# K13 and its surroundings on RlpA: a heavy-chain and light-chain interface

The most distinctive feature of this site is a lysine that both chains of the antibody reach at once. It belongs to RlpA from a Marinimicrobia bacterium, a probable endolytic peptidoglycan transglycosylase, and the sequence shown may be a single domain of it. The binder is an antibody Fv, numbered straight along each chain. Structures and outcomes alike came from computation, and no measurement stands behind them.

Target, RlpA: MVYKGISSYYGPKFHGKLTANGEIFDMYGVTAAHKEFPFNTVTRVTNENNGKSLIIRINDRGPYVGDRILDCSFGAAKKLGFVSEGTAPVKIEILEWGDGEYMHHD

Starting design, VH then VL: VH: EVKLLESGGGLVQPGGSQKLSCAASGFTFSREWMSWVRQAPGKGLEWIGEIKHDGSTTNYTPSLKDKFIISRDNAKNTLYLQMSKVRSEDTALYYCAREGKKGMDYWGQGTTLTVSS VL: DIVMTQAAFSNPVTLGTSASISCRSSKSKDDEEDPTDPYWYLQKPGQSPQLLIYQDSNRYSGVPDRFSSSGSGTDFTLRISRVEAEDVGVYYCAQATISTYTFGGGTKLEIK

Backbone model:
């Protein structure tokens, strides 16, 4: 399955906060948020402006702003080359659907 | 519904100590970072600092670092601000705020600390 | 330390017209080694602050689309189209790093 839309990335204040699946967010890592993809889905994300691609695991929910389809970590945005632009048009290819598991249990 | 209620303000003499509290409800307190912000009379907002959801990390505005200690008790859903050696310029309204994914999205109504001259 | 600079007052505005509030940071938001994000807050008379804009240009839930933010590098602008009486208050810009928040001095919006 292939999905297309606009990606943004998290700001620095999210670092150390809990993601929706219960992980501690590492802004320098390579992860992303999606509204509906099962947690731990593995994607190939391509920045359509420059052709750069990155394998990114879904561990959070969102974005809920406008038409954005993906919100990636700062580290992912840096590797995809859109930090200065703030957003980029992306193509998302599903490599493996995730199991939906939360990372922390009480 | 998210609610934050500050307490522990009042009149304090210069050089004294004070501990403010913030009671939280309507959300899972132990999963959220929290902030303290103050506002002196007629002045703007001044961020004091923050504490990680599990209490393991605190960060402060550098100029305030040695004056304040932020702590939390997740069993009691309570955030604390300990201050020492208070001066007249510490007279302010003290807010607690939830530091969510989108910023400080919920604020209490504040508690006033007045440092007598 | 980051310094956020705002004028203390905007020019008074007529209801229904647009207003702009400017903010300047001593540190660029586009630093790829030490990134920062701008925020906007409103404090209405007698109320606690409320979040308007987070992470540069995102409107917080329930904030009308007549509020928008733009800017680059060190300069940021909050724009309010069709100003309403309830928009009266003090607007604070802020910049967040991984470990700090810094507020500007606030800009009071007045209706004439």
């Amino acid at each position: 399955m292939v999905y297309k839309g606009i990606s943004s990335y998290y700001g620095p204040k999210f670092h150390g906060k809990l993601t929706a699946n219960g992980e501690i967010f590492d802004m320098y890592g390579v992860t992303a948020a999606h509204k509906e993809f099962p947690f731990n889905t593995v994607t190939r994300v391509t920045n359509e402006n420059n052709g750069k691609s990155l394998i990114i695991r879904i561990n959070d929910r969102g974005p809920y702003v406008g038409d954005r389809i993906l919100d990636c970590s700062f580290g992912a945005a840096k590797k995809l080359g859109f930090v200065s632009e703030g957003t980029a048009p992306v193509k998302i290819e599903i490599l493996e659907w995730g199991d939906g598991e939360y990372m922390h249990h009480d | 519904e998210v609610k934050l209620l500050e307490s522990g303000g009042g009149l304090v003499q210069p050089g004294g100590s004070q501990k403010l509290s913030c009671a939280a409800s309507g959300f899972t307190f132990s999963r959220e970072w929290m902030s303290w912000v103050r506002q002196a009379p007629g002045k703007g907002l001044e961020w004091i600092g923050e504490i990680k959801h599990d209490g393991s990390t605190t960060n402060y505005t550098p100029s305030l670092k040695d004056k304040f200690i932020i702590s939390r008790d997740n069993a009691k859903n309570t955030l604390y601000l300990q201050m020492s050696k208070v001066r007249s310029e510490d007279t302010a309204l003290y807010y607690c705020a939830r530091e969510g994914k989108k910023g400080m999205d919920y604020w209490g109504q504040g508690t006033t600390l007045t440092v007598s001259s | 330390d980051i310094v956020m600079t705002q004028a203390a007052f905007s020019n008074p505005v007529t209801l229904g017209t647009s207003a702009s509030i400017s903010c300047r940071s001593s540190k660029s938001k586009d630093d790829e080694e030490d990134p920062t994000d701008p925020y906007w807050y409103l404090q209405k008379p007698g109320q606690s602050p409320q979040l308007l804009i987070y992470q540069d240009s995102n409107r917080y839930s329930g904030v009308p689309d007549r509020f928008s933010s733009s800017g680059s590098g060190t300069d940021f602008t909050l724009r309010i189209s069709r100003v309403e009486a309830e928009d009266v208050g003090v607007y604070y810009c802020a910049q967040a790093t991984i470990s700090t928040y810094t507020f500007g001095g606030g800009t009071k919006l007045e209706i004439k």

The lysine is target K13. In the starting model, heavy-chain E50 and E99 formed salt bridges with it, while light-chain A96 and Y101 packed against it. Around it, heavy-chain R31 and H53 lay on target L18, W33 covered G16 and K17, and K101 reached F14 and D60. On the light-chain side, I98 and P35 met a greasy patch that included M27 and F74. Each mutant below was built on the baseline, meaning the best design up to that point.

## Heavy-chain K101 and W33: CDR-H3 and CDR-H1

The first mutant carried the heavy-chain substitution K101E. In the baseline, K101 sat in CDR-H3, packed on target F14 and paired with the acid D60. The modelled interaction became far weaker, and the baseline was kept. E101 had no reliable placement against the target. A likely reason is charge: glutamate would repel D60 where lysine had attracted it.

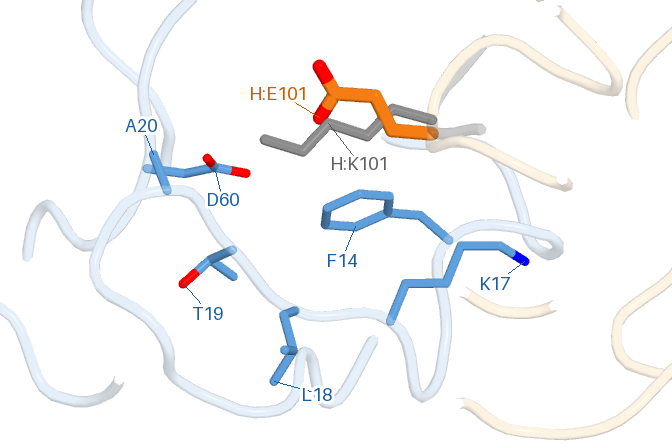
Heavy-chain K101E, with the old side chain in gray, the new one in orange and target residues including F14 and D60 in blue. These views use one predicted model apiece and draw its polar contacts as dashes; the description keeps to bonds found in a majority of the models.

Next came heavy-chain W33S, in CDR-H1. W33 had packed on target G16 and K17, and its side chain hydrogen-bonded to the backbone of G16. The predicted interaction was essentially unchanged, so the baseline stayed. S33 still packed on K17, while heavy-chain K52 gained a hydrogen bond to the backbone of H15 and the backbone of E99 gained one to K17. These new bonds may have offset the loss of a large aromatic side chain.

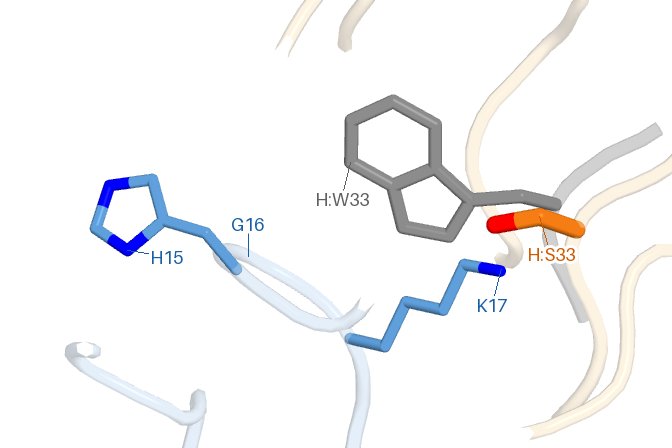
Heavy-chain W33S beside target H15, G16 and K17.

## The light-chain loops: CDR-L1, CDR-L2 and CDR-L3

The light-chain mutant K29R+D34N changed two CDR-L1 residues, neither of which had lasting contact with the target. The pair was expected to hurt, and it was not carried forward. R29 and N34 made no lasting contact either, so the contacts do not explain the drop.

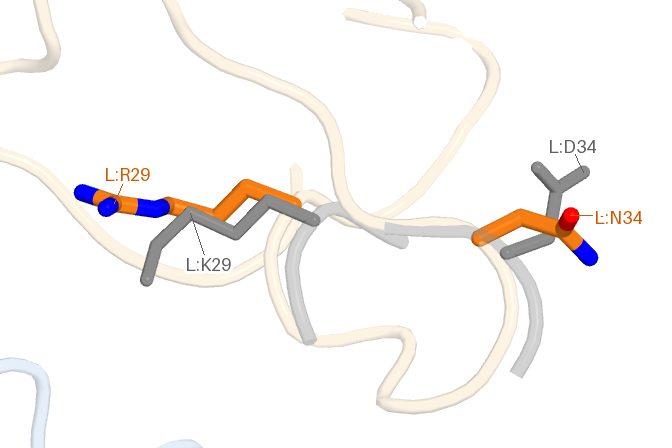
Light-chain K29R and D34N, with no target residue close enough to be drawn.

Light-chain S57L altered CDR-L2, where S57 had only grazed target R68. The modelled interaction held level, and the baseline remained in place. L57 brushed V65 as well as R68. Both versions sat at the margin of the interface, which probably left little for the larger, greasier side chain to gain.

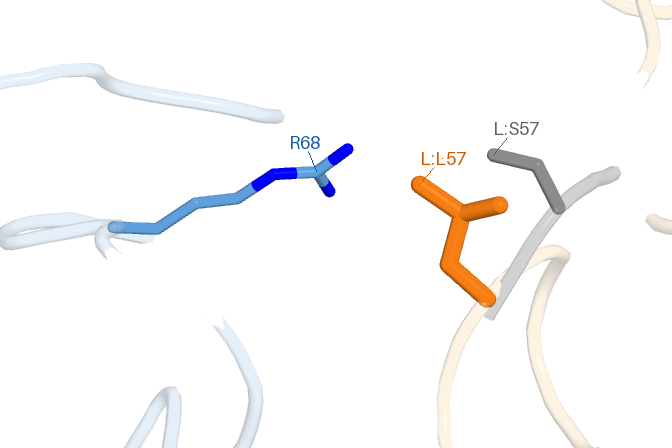
Light-chain S57L near target R68.

The light-chain mutant I98V+T100P changed two positions in CDR-L3. I98 had packed on target H15 and M27, and T100 had lightly touched K13. Together the substitutions were expected to hurt badly, and the baseline stood. Neither new residue could be placed dependably. Valine is smaller than isoleucine and may have filled the space near M27 less well, but the pair does not show which substitution did the damage.

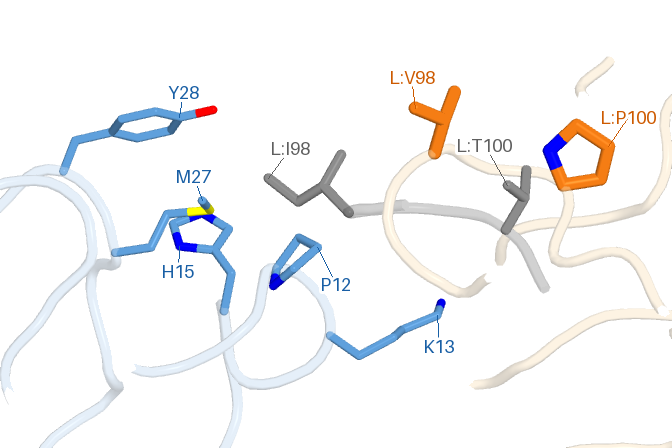
Light-chain I98V and T100P laid onto the earlier design's pose, with target residues including K13, H15 and M27.

Light-chain P35Y returned to CDR-L1, where P35 had packed on target M27 and F74. The modelled interaction got weaker, and the substitution was dropped. Y35 packed on Y9, G11 and P12 instead, and light-chain E32 exchanged its packing on V83 for a salt bridge with K78. Tyrosine's bulk may have forced this shift, with the new contacts not making up for the old ones.

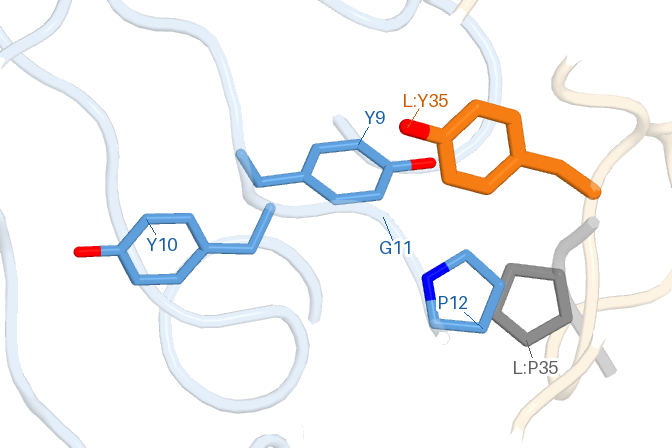
Light-chain P35Y beside target Y9, Y10, G11 and P12, with the old binder laid onto the new pose.

## Around target K13 and L18

Heavy-chain E50R changed the CDR-H2 glutamate that formed a salt bridge with target K13. The predicted interaction fell sharply, and the baseline was retained. R50 had no trustworthy position in the model. The probable cause is that arginine and K13 are both positively charged, so an attraction became a repulsion.

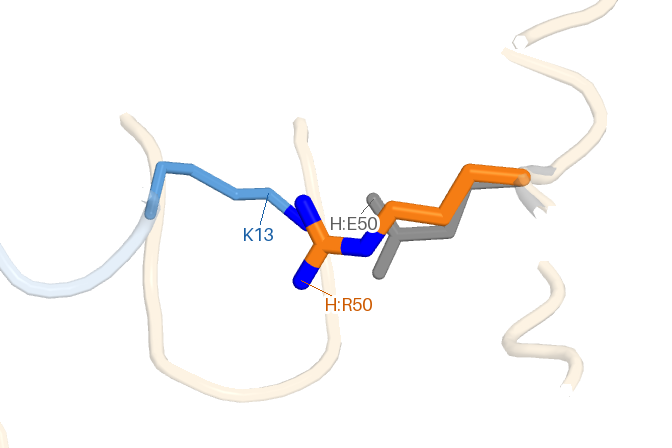
Heavy-chain E50R laid onto the earlier design's pose, with target K13.

The mutant heavy-chain G100K + light-chain Y101W combined CDR-H3 with CDR-L3. G100 had lightly touched target K17, and Y101 had packed on K13. The modelled strength was much the same, and neither substitution was adopted. K100 still only skimmed K17, and W101 still packed on K13. Light-chain Q55 also gained packing on F14, and the backbone of light-chain T97 a hydrogen bond to K13. Tryptophan, like tyrosine, is large and aromatic, which probably let it keep the contact with K13.

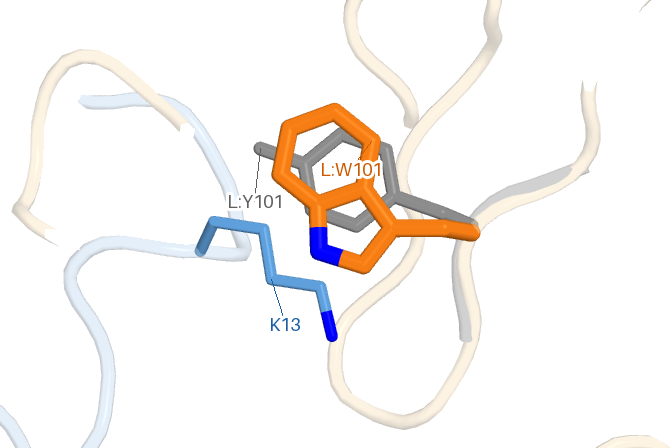
Light-chain Y101W beside target K13.

The mutant heavy-chain R31L + light-chain S57G paired CDR-H1 with CDR-L2. R31 had packed on target L18 and hydrogen-bonded to target H104, while S57 had grazed R68. This mutant was expected to hurt a great deal, and the baseline was unaltered. Neither L31 nor G57 settled into a dependable position. Leucine cannot make the hydrogen bond that arginine made, which may have contributed, though the two changes were not separated.

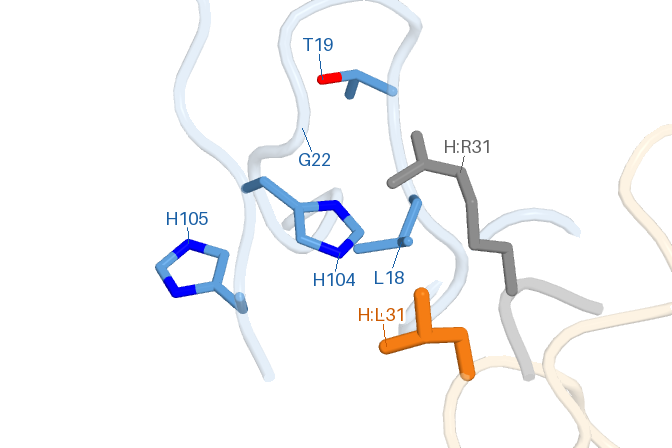
Heavy-chain R31L near target residues including L18 and H104.

## Light-chain framework edge, then CDR-H1 and CDR-H3

The light-chain mutant P38M+D56L altered one residue in CDR-L1 and one in CDR-L2. Neither P38 nor D56 had lasting contact with the target. The modelled interaction got stronger, and both substitutions entered the baseline. M38 and L56 did not make lasting contacts themselves, so the contacts give no reason for the gain, nor do they divide it between the two.

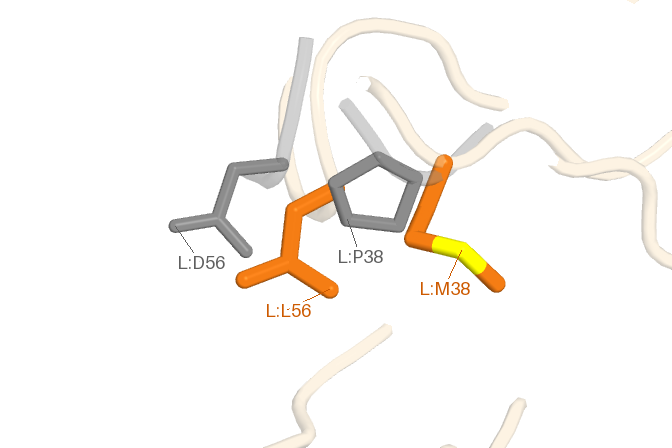
Light-chain P38M and D56L, with no target residue close enough to be drawn.

On this new baseline, the heavy-chain mutant R31H+K101M changed two residues that touched the target. R31 packed on target L18; K101 packed on Y10 and F14 and formed a salt bridge with D60. The predicted interaction weakened, so the baseline did not move. H31 packed on L18 and target H104, while M101 kept only F14. Methionine has no charge to pair with D60, a plausible part of the loss, although the two effects could not be told apart.

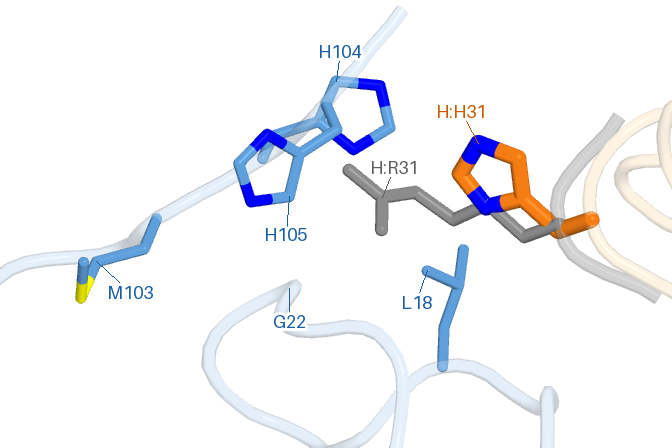
Heavy-chain R31H beside target residues including L18 and H104.

Heavy-chain K102L changed the CDR-H3 neighbor of K101. K102 had no lasting contact with the target. The substitution was expected to help, and it joined the baseline. L102 did not reach the target either, but heavy-chain R31 gained a hydrogen bond to the backbone of T19, K101 gained one to the backbone of R61, and light-chain D37 packed on G11. The benefit was therefore probably indirect, through these neighbors.

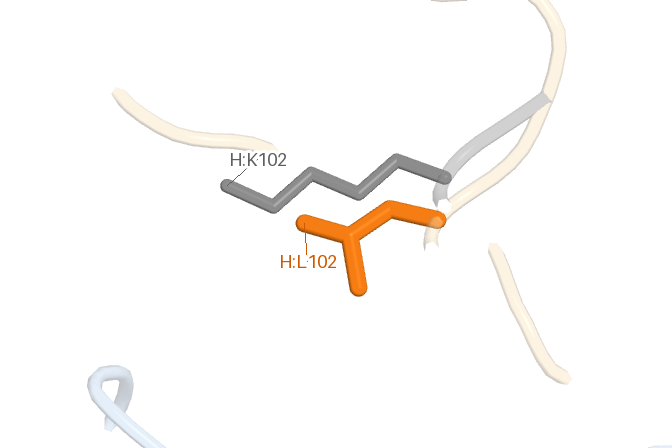
Heavy-chain K102L, with no target residue close enough to be drawn.

The light-chain mutant K29Y+T100S revisited CDR-L1 and CDR-L3. K29 had no lasting contact, and T100 lightly touched target K13. The modelled interaction got stronger again, and both substitutions were carried forward. Y29 remained clear of the target and S100 still just met K13. Elsewhere, light-chain E32 packed on S84, and the backbone of T97 hydrogen-bonded to K13. Serine is small and polar like threonine, which may explain why the light touch on K13 survived; the gain itself cannot be assigned to either substitution.

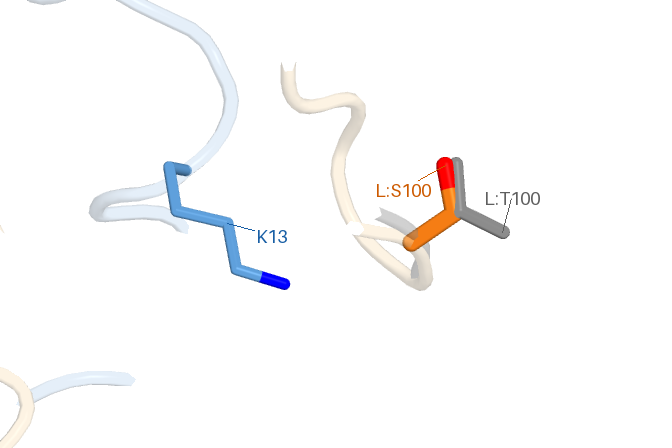
Light-chain T100S beside target K13.

## CDR-H2, CDR-L2 and CDR-L3

Heavy-chain K52H changed a CDR-H2 lysine that skimmed target G16. The modelled interaction became far weaker, and the baseline was left as it was. H52 had no lasting contact. Heavy-chain W33 lost its hydrogen bond to the backbone of G16, and light-chain E32 lost its contacts with S84. Histidine is shorter than lysine, which may account for the lost touch on G16, but so small a contact does not explain the size of the fall.

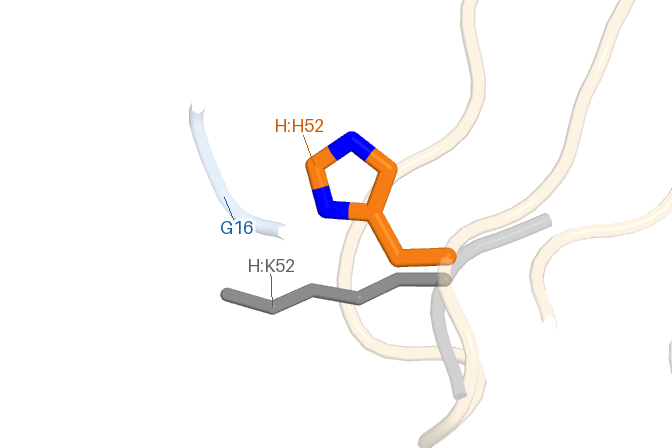
Heavy-chain K52H near target G16.

The mutant heavy-chain G100Q + light-chain Q55N touched CDR-H3 and CDR-L2. G100 had brushed target K17, and Q55's side chain had hydrogen-bonded to the backbone of Y9. The pair was expected to hurt, and the baseline held. Q100 grazed F14, and N55 only skimmed Y9 and G11. Heavy-chain E99 packed on K17 and K101 gained bonds to Y10 and D71, but the light-chain T97 backbone bond to K13 disappeared. Asparagine is shorter than glutamine, which may have cost the bond to Y9.

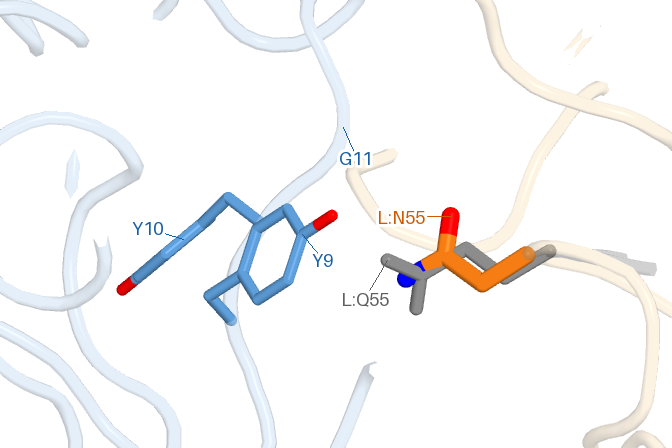
Light-chain Q55N beside target Y9, Y10 and G11.

The light-chain mutant T97I+Y101H changed two CDR-L3 residues at target K13: T97 hydrogen-bonded to it through its backbone, and Y101 packed on it. The predicted interaction was much weaker, so the baseline stood. Neither I97 nor H101 could be placed with any assurance. Histidine offers a smaller surface than tyrosine for packing on K13, a possible factor, but the pair leaves the blame unassigned.

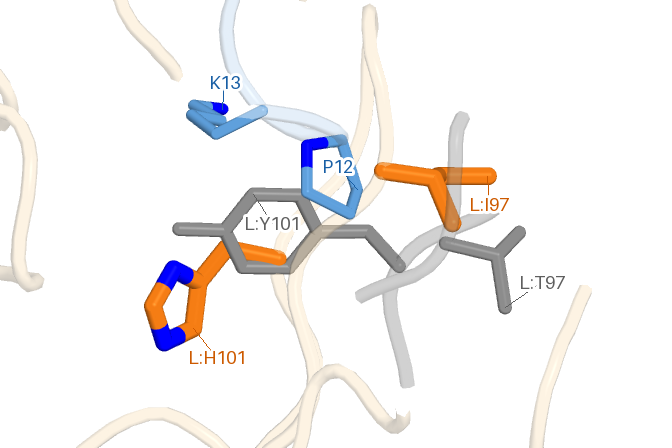
Light-chain T97I and Y101H near target P12 and K13.

## The complete interface

The best design overall therefore carried light-chain K29Y, P38M, D56L and T100S, with heavy-chain K102L. Its modelled interaction was far stronger than that of the starting design.

Final design, VH then VL: VH: EVKLLESGGGLVQPGGSQKLSCAASGFTFSREWMSWVRQAPGKGLEWIGEIKHDGSTTNYTPSLKDKFIISRDNAKNTLYLQMSKVRSEDTALYYCAREGKLGMDYWGQGTTLTVSS VL: DIVMTQAAFSNPVTLGTSASISCRSSKSYDDEEDPTDMYWYLQKPGQSPQLLIYQLSNRYSGVPDRFSSSGSGTDFTLRISRVEAEDVGVYYCAQATISSYTFGGGTKLEIK

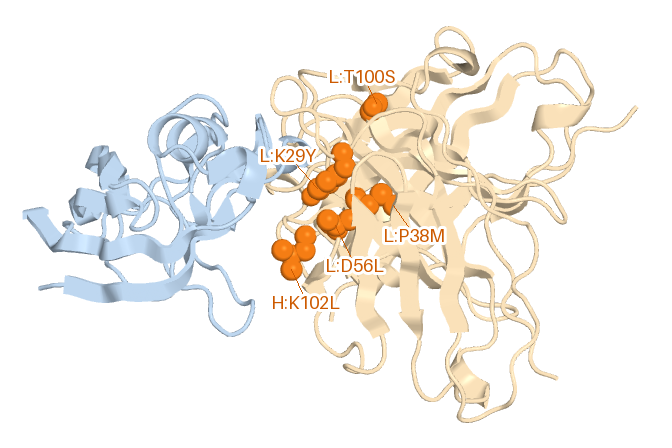
The whole final complex, with the target in pale blue, the binder in pale orange and the side chains that differ from the start as orange spheres.

## What this target wants from a binder

The predictions favored negative charge facing target K13. Heavy-chain E50 supplied it, and reversing that charge was costly. Heavy-chain position 101 called for lysine, which could pair with D60 while packing on F14: glutamate alone did great harm, and methionine was in a weaker pair. Arginine at heavy-chain 31 looked worth keeping beside L18, though both of its replacements were tested alongside other changes.

Heavy-chain K52 mattered more than its slight contact suggested, whereas W33 could become serine with little predicted change. Leucine suited heavy-chain 102, away from the target.

On the light chain, proline was preferred to tyrosine at 35. A large aromatic at 101 suited K13, since tryptophan matched tyrosine. Isoleucine at 98, threonine at 97 and glutamine at 55 are sensible to keep, but their replacements were tested only in pairs. Serine at 100 appeared in a stronger pair and proline in a much weaker one, so proline is best avoided there. Position 57 tolerated leucine.

Outside direct contact, M38 with L56 and Y29 with S100 were favored as pairs, for reasons the contacts do not show. The clearest thing to avoid was placing a charge opposite its like: a positive side chain facing K13, or a negative one facing D60.